# Fitting a nanobody to translation initiation factor IF-1 2

The surface that this nanobody covers on translation initiation factor IF-1 2 is made of β-strands and neighboring loops. The strands mix aliphatic side chains with histidine and charged residues, while the loops add proline, tyrosine, leucine and several polar groups.

Target sequence: MAADDHIEMEGVVEEALPGTLFRVVLENGHEVLAHLCGKMRKFRIRVLPGDKVTVHISPYDLTKGRIARRTTTPSGGPRPARSGNRR

Starting nanobody: EVQLVESGGRLVRTGGSLRLSCAASGLTSDRYSISWFRQAPGKEREVVADITNRNGKTWHADFVKGRFTISRDNAKNTVYLQMNSLKPEDTAVYYCARIDLRRTSGTTHWGQGTQVTVSS

Modelled complex:
């Protein structure tokens, strides 16, 4: 059984920071500091400003996150230009 | 400075409804979110719902989806948590919090908490 103590959100890396930290702007506008997860660090996956990422956010502290993966698959739908909902 | 005052917590029966209020003052920017967290006895304080100030986007934890709704009244600088279909598991102290959305600050300001008790 996987641990269910994280929130999963999509975001875009805004800035690379010292100490393998990244500032990520989430789809709801929330900004978090995130480290790469252990798997990505182990395989030396590089993350750059502008990359789309999936972030696991602590439900106990919404300012802390962990980048779980880089999402490079092209968006299938039109029109994510607007904030908020799909419409 | 930021001040957050929760109100509305009380004893209700299972299946009942309750609306919590969070009156916020001292907010000097528009780059924040307001969240509701709860802390049940013996558990860590955990997020229930969040509303981002600038665009009004909301988020709800899976364990409350369909039952709780976060909303706000900008004229009163007040954020609400409408809680329906309450269960004994929802018994907790509920806190509102302001979360700074800028860069690396990561600052959270907490209210004092309001007790919600759901009886069988």
């Amino acid at each position: 059984m996987a641990a269910d103590d994280h929130i999963e959100m999509e975001g875009v890396v805004e800035e690379a920071l010292p100490g393998t930290l990244f500032r990520v702007v989430l789809e709801n506008g929330h900004e978090v500091l995130a480290h790469l997860c252990g798997k990505m660090r182990k395989f030396r996956i590089r993350v750059l400003p502008g990359d789309k990422v999936t972030v696991h956010i602590s439900p106990y502290d919404l300012t802390k996150g962990r980048i779980a993966r880089r999402t490079t698959t092209p968006s299938g739908g039109p029109r994510p230009a607007r904030s908020g909902n799909r419409r | 400075e930021v001040q957050l005052v929760e109100s509305g917590g009380r004893l209700v029966r299972t299946g009942g409804s309750l609306r919590l209020s969070c009156a916020a003052s001292g907010l000097t920017s528009d780059r924040y979110s307001i969240s509701w967290f709860r802390q049940a006895p013996g558990k860590e304080r955990e997020v229930v719902a969040d509303i981002t100030n600038r665009n009004g986007k909301t988020w709800h934890a899976d364990f409350v989806k369909g039952r709780f709704t976060i909303s706000r009244d900008n004229a009163k600088n007040t954020v609400y948590l409408q809680m329906n279909s309450l269960k004994p598991e929802d018994t907790a102290v509920y806190y509102c919090a302001r979360i700074d959305l800028r860069r690396t600050s990561g600052t959270t300001h907490w209210g004092q908490g309001t007790q919600v008790t759901v009886s069988s």

Residues are numbered sequentially along each chain, without an antibody numbering scheme. All structures and binding outcomes here come from computation, and none has been measured.

In the starting model, the binder's framework lies against the target loop bearing Pro59, Tyr60 and Leu62. Among the binder's complementarity-determining regions (CDRs), CDR2 meets target Ile7, Met9, Glu27 and Asn28, while CDR3 reaches target Glu15, Arg23, His30 and Leu62. Each new design is made from, and compared with, the best so far, called the working design.

## The edge of CDR3

With threonine in place of Ser105 and histidine in place of Thr107 in the binder, the modelled interaction gets stronger. Ser105 has no consistent partner, whereas Thr105 grazes target Leu33; position 107 brushes target Thr63 before and after. Binder Arg103 also loses its salt bridge to target Glu15. These contacts do not explain the gain, and neither replacement can be credited alone. Both enter the working design.

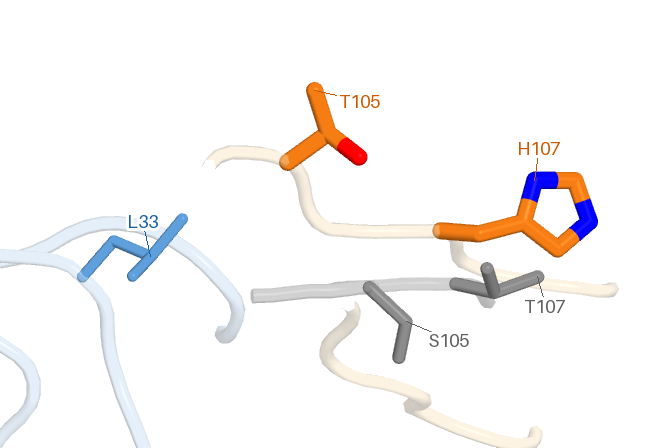
Threonine in place of Ser105 and histidine in place of Thr107, with old side chains gray, new ones orange and target Leu33 blue. The close-ups each come from a single predicted structure, whose polar contacts are dashed; only those that persist from model to model count as bonds in the text.

## CDR2 and the target's Asn28 loop

Proline in place of binder Lys57 makes the modelled interaction much weaker. The lysine hydrogen-bonds to the backbone of target Glu27 and rests against target Asn28, but the new design has no reliable predicted placement. Proline cannot donate a hydrogen bond and restricts the backbone, and either effect could be responsible.

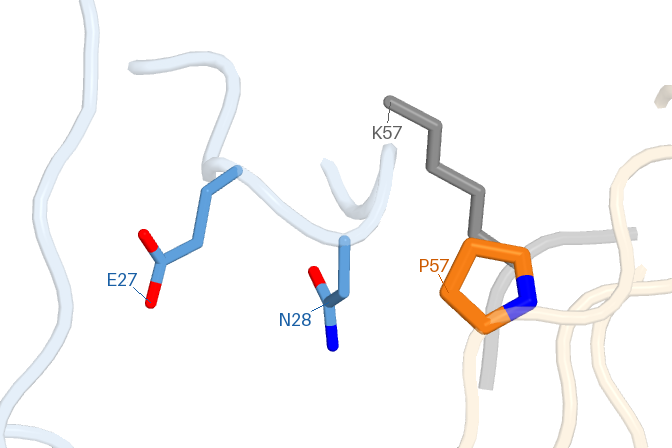
Proline in place of Lys57, shown with target Glu27 and Asn28.

Asparagine in place of binder Thr52 is computed to be highly unfavorable. Thr52 hydrogen-bonds to the backbone of target Asn28 and fits against that residue, Gly29 and His30. With asparagine, the complex becomes uncertain. Polarity alone seems insufficient here, perhaps because threonine holds its hydroxyl at just the distance this loop requires.

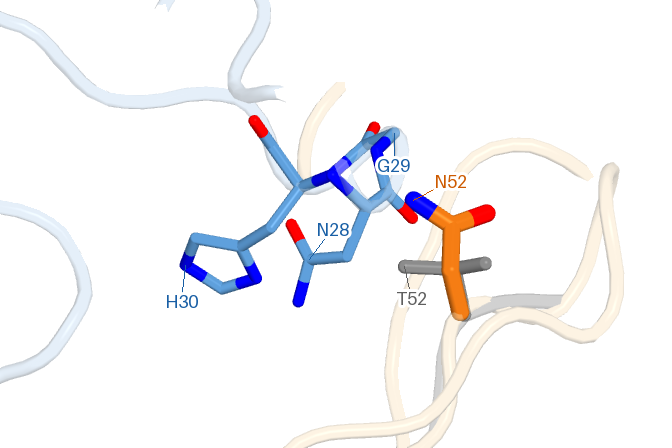
Asparagine in place of Thr52, overlaid on the working design's pose with target Asn28, Gly29 and His30.

## Between the target's strands and its Leu62 loop

When CDR3 carries lysine in place of Leu101, the modelled interaction gets weaker. In the working design, leucine nestles among target Arg23, Glu31, Val32 and Leu33. Lysine keeps only Glu31 of these and hydrogen-bonds to the backbone of target Leu62, while binder Thr52 loses its bond to target Asn28. The new polar contact apparently cannot repay the lost nonpolar packing.

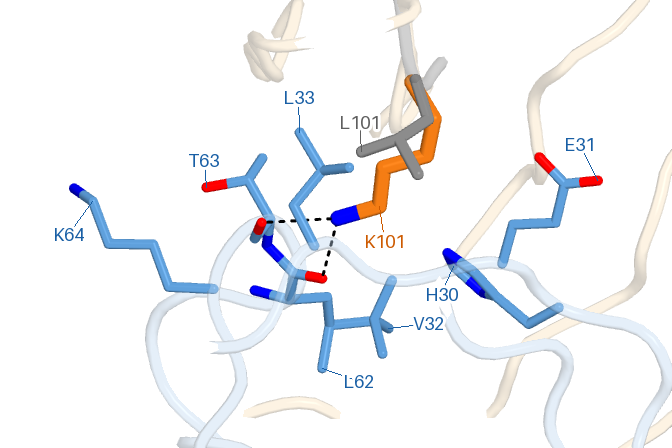
Lysine in place of Leu101, with target His30 to Leu33 and Leu62 to Lys64.

Methionine in place of Ser35, in CDR1, is computed to be unfavorable. Serine lightly touches target Leu62, and methionine instead skims target Asn28. Binder Asp50 gains a hydrogen bond to that asparagine, but framework Phe37 and Glu46 lose target Tyr60, and framework Val47 loses its backbone bond to target Pro59. The larger side chain probably shifts how the binder sits.

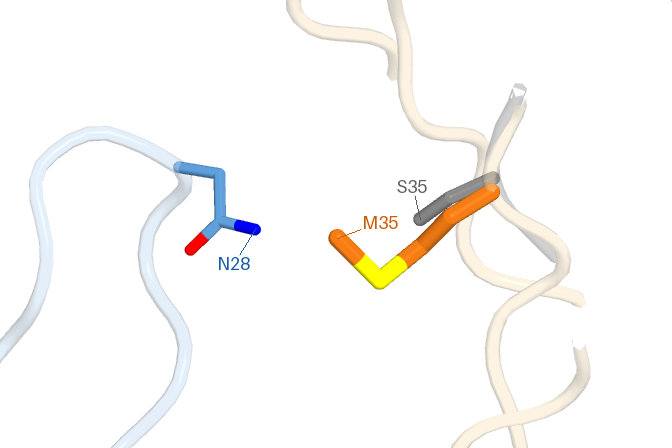
Methionine in place of Ser35 near target Asn28, with the old binder overlaid on the new pose.

A design with glutamate in place of Asp50 and glutamine in place of Trp59, both in CDR2, has a much weaker modelled interaction. Asp50 only skirts target Asn28, His30 and Leu62, whereas Trp59 covers target Ile7 and Met9. No dependable arrangement emerges after the change. Losing the aromatic cover is a plausible cause, though the two effects cannot be separated.

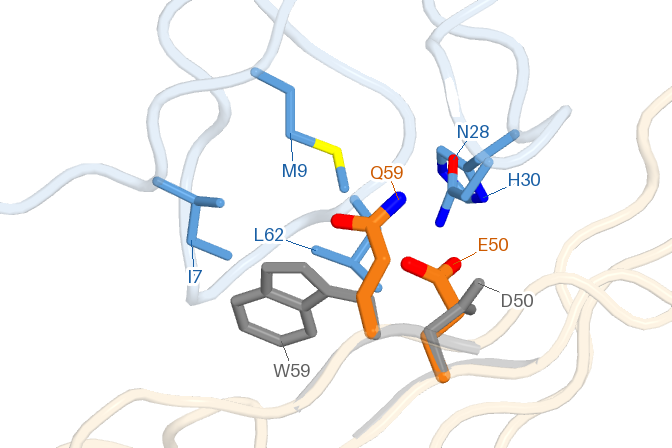
Glutamate in place of Asp50 and glutamine in place of Trp59, overlaid on the working design's pose with target Ile7, Met9, Asn28, His30 and Leu62.

## The strand surface around target Arg23

With asparagine in place of Ser33 in CDR1 and arginine in place of Thr104 in CDR3, the modelled interaction gets far weaker. Ser33 hydrogen-bonds to target His30, and Thr104 sits at the fringe of target Leu17, Leu21 and Leu33. The new design cannot be placed with confidence. Asparagine may disturb the hydrogen bond, arginine may suit the leucines poorly, or both.

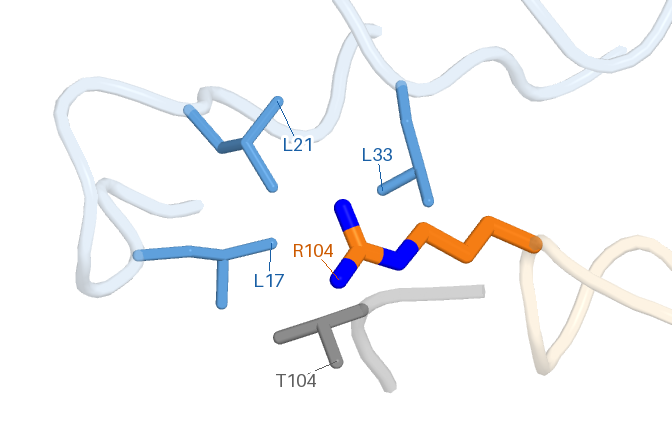
Arginine in place of Thr104, overlaid on the working design's pose with target Leu17, Leu21 and Leu33.

Glutamate in place of Arg103, in CDR3, is computed to be strongly unfavorable. Arg103 makes a backbone hydrogen bond with target Arg23, and the glutamate design yields no trustworthy bound structure. An acid might seem a natural partner for that target arginine, but the surface also carries glutamates, which could repel it.

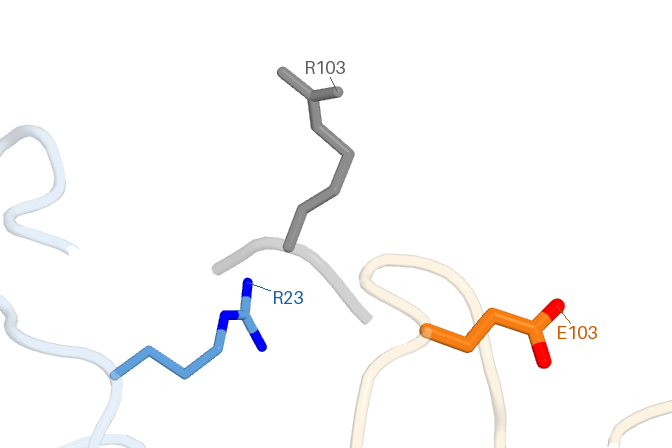
Glutamate in place of Arg103, overlaid on the working design's pose with target Arg23.

Glutamine in place of binder Arg103 leaves the modelled interaction about the same. The backbone bond with target Arg23 persists. Binder Asp50 gains a hydrogen bond to target His30 and binder Trp59 gains contact with target Asn28, while binder Thr52 loses its hydrogen bond. Since glutamine resembles glutamate in shape, this suggests that positive charge is dispensable here and negative charge harmful. The working design keeps Arg103.

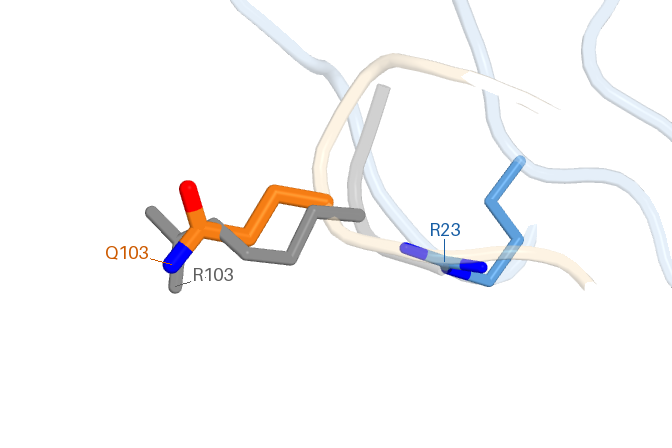
Glutamine in place of Arg103, shown with target Arg23.

Phenylalanine in place of both Arg103 and Thr105 in the binder greatly weakens the modelled interaction. The original residues provide the backbone bond with target Arg23 and a glancing contact with target Leu33; the new design's position is too uncertain to assign contacts. Two large rings may crowd CDR3, although either alone might be responsible.

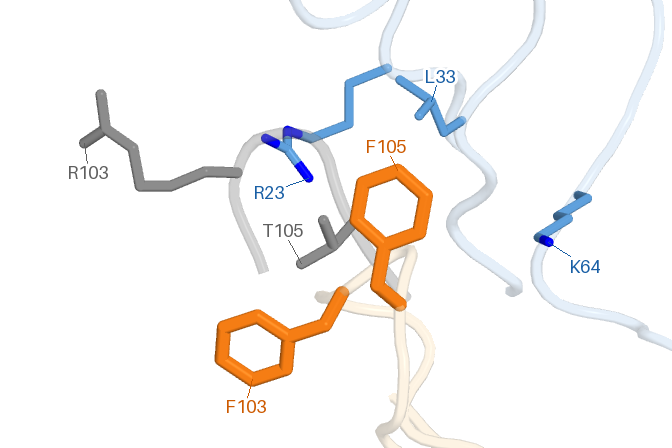
Phenylalanine in place of Arg103 and Thr105, with target Arg23, Leu33 and Lys64.

Isoleucine in place of binder Leu101 is computed to be favorable. It retains leucine's contacts with target Arg23, Glu31, Val32 and Leu33 and adds target Thr63, while binder Thr104 settles against target Leu17. The two side chains share size and nonpolar character, so branching closer to the backbone probably improves the fit. Ile101 joins the working design.

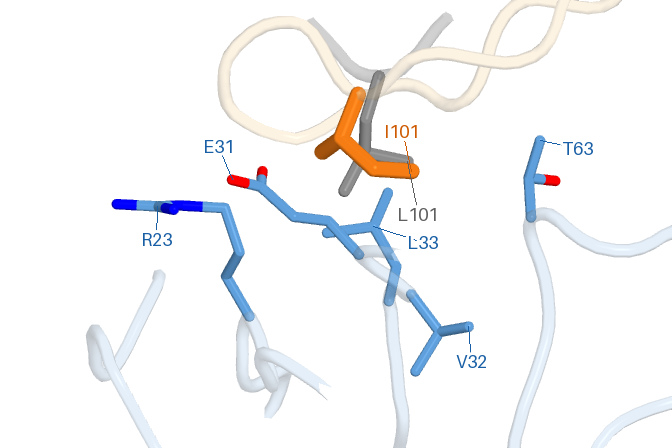
Isoleucine in place of Leu101, with target Arg23, Glu31, Val32, Leu33 and Thr63.

## Around target Asn28 and His30

With glutamine in place of both Asn55 in CDR2 and Thr104 in CDR3, the modelled interaction gets much weaker. Asn55 just reaches target Asn28 and Gly29, and Thr104 lies against target Leu17 and Leu21. The new design has no convincing bound arrangement. Both replacements lengthen a side chain, so one or both sites may lack room.

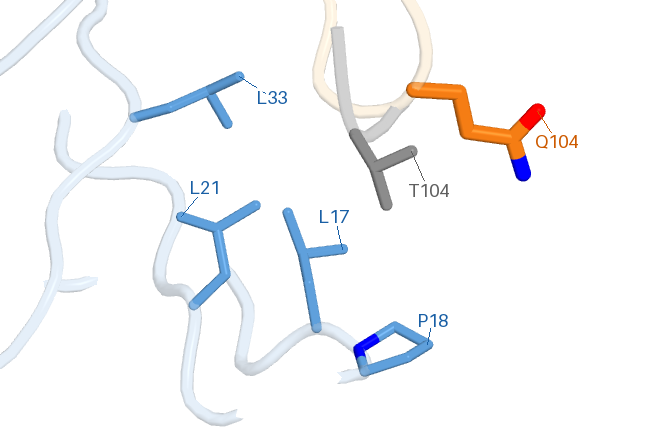
Glutamine in place of Thr104, overlaid on the working design's pose with target Leu17, Pro18, Leu21 and Leu33.

Tryptophan in place of Asp50, in CDR2, strengthens the modelled interaction. Aspartate makes only marginal contact with target Asn28, His30 and Leu62. Tryptophan presses against these and extends to target Ile7 and Met9, although binder Thr52 gives up its packing with target His30. The broad ring likely fills a partly nonpolar space that the small acid leaves open. Trp50 is carried forward.

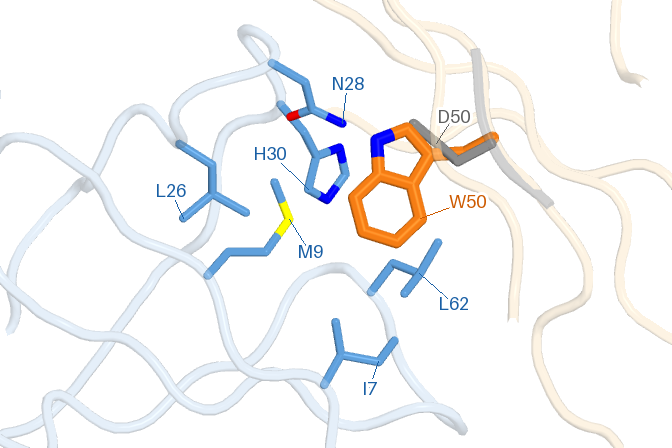
Tryptophan in place of Asp50, with target Ile7, Met9, Leu26, Asn28, His30 and Leu62.

Combining proline in place of Asn55 with methionine in place of Thr108 in the binder is computed to be unfavorable. Asn55 now hydrogen-bonds to the backbone of target Asn28, whereas proline merely brushes that residue and Gly29. In CDR3, Thr108 grazes target Asp61 and Thr63, and methionine packs against both and Leu62. Binder Thr52 also gains packing with target Asn28 and His30, and binder Arg31 is no longer close to the like-charged target Arg23. The lost bond or proline's rigidity may outweigh these apparent gains, but neither replacement is tested alone.

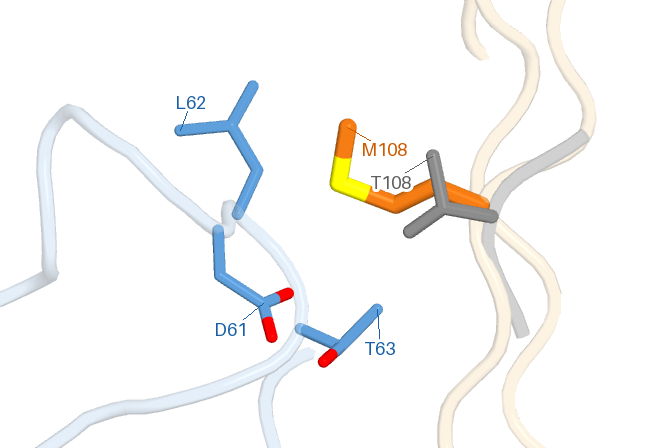
Methionine in place of Thr108, with target Asp61, Leu62 and Thr63.

Given glutamate in place of binder Thr52, the modelled interaction gets weaker. Contact with target Gly29 survives, but the hydrogen bond to the backbone of target Asn28 does not. Together with the asparagine design, this points to a preference for a short side chain bearing a hydroxyl.

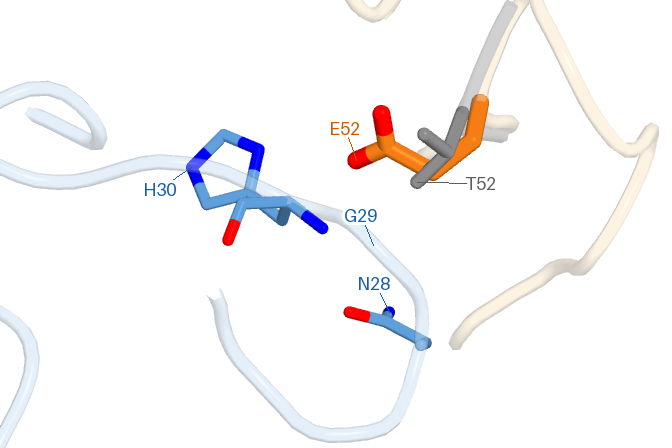
Glutamate in place of Thr52, with target Asn28, Gly29 and His30.

Glycine in place of binder Ser33 is computed to be very unfavorable. The hydrogen bond to target His30 disappears, and glycine finds no lasting contact. Binder Ile101 also loses its packing with target Arg23 and Val32, suggesting that this small CDR1 side chain helps keep CDR3 seated.

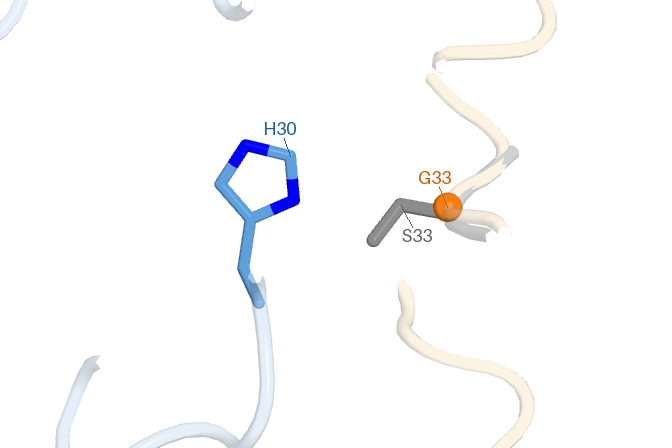
Glycine in place of Ser33, shown with target His30.

## CDR3 beside target Thr63 and Leu33

When the binder has glutamine in place of Thr52 and methionine in place of Ile99, the modelled interaction gets far weaker. Met99 retains isoleucine's contacts with target His30, Leu62 and Thr63. Gln52 still meets target Gly29 but lacks the bond to target Asn28, and framework Glu46 loses target Tyr60. The other replacements of Thr52 make that position a likely contributor, though methionine may add a cost.

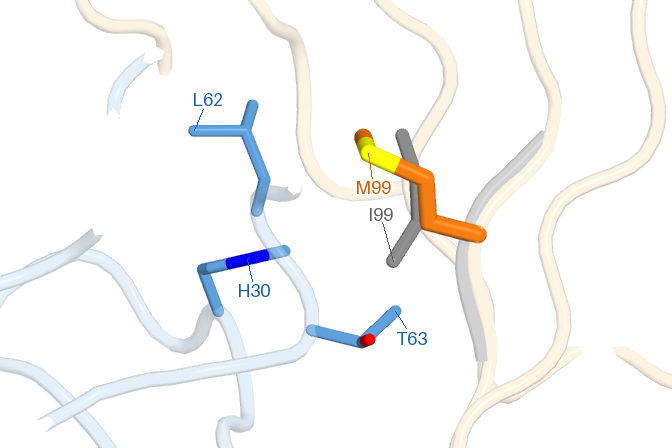
Methionine in place of Ile99, with target His30, Leu62 and Thr63.

Serine in place of binder Thr105 leaves the modelled interaction essentially unchanged. Either residue only skims target Leu33, so threonine's extra methyl group appears to matter little in this setting. The working design retains Thr105.

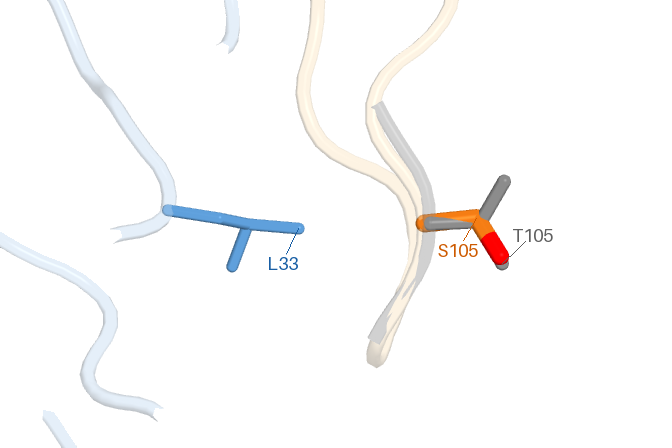
Serine in place of Thr105, shown with target Leu33.

## The whole interface

The best design overall has tryptophan in place of Asp50, isoleucine in place of Leu101, threonine in place of Ser105 and histidine in place of Thr107. Its modelled interaction is much stronger than that of the starting nanobody, and its interface is predicted with confidence.

Final nanobody: EVQLVESGGRLVRTGGSLRLSCAASGLTSDRYSISWFRQAPGKEREVVAWITNRNGKTWHADFVKGRFTISRDNAKNTVYLQMNSLKPEDTAVYYCARIDIRRTTGHTHWGQGTQVTVSS

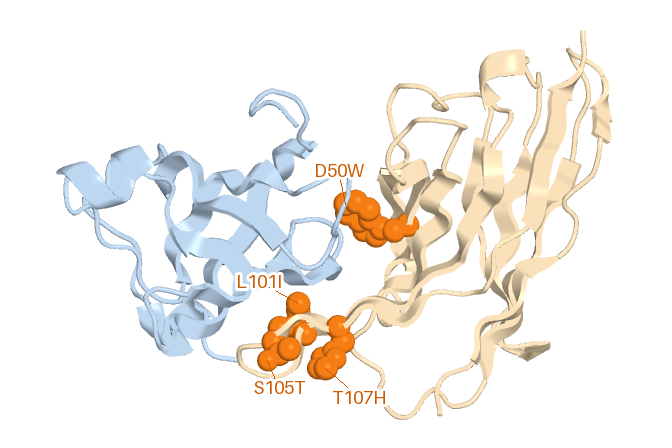
The final complex, with the target pale blue, the binder pale orange and side chains that differ from the start as orange spheres.

The predictions favor a binder with well-fitted nonpolar side chains: tryptophan at position 50, spanning target Ile7, Met9, His30 and Leu62, and isoleucine at 101, against target Arg23 and Glu31 to Leu33. Binder Trp59, Ile99 and Thr104 extend this packing, although none is tested alone. Framework Phe37, Glu44, Glu46 and Val47 hold the target loop from Pro59 to Leu62.

Around this packing, the predictions favor short hydrogen-bonding side chains, especially binder Ser33 for target His30 and binder Thr52 for the backbone of target Asn28, which binder Asn55 also engages. Binder position 103 accepts arginine or glutamine, and 105 accepts serine or threonine.

In the binder, the predictions disfavor glycine at 33, methionine at 35, longer polar side chains at 52, proline at 57, lysine at 101 and glutamate at 103. Added bulk is expected to help where it fills space while preserving the hydrogen bonds and framework contacts around it.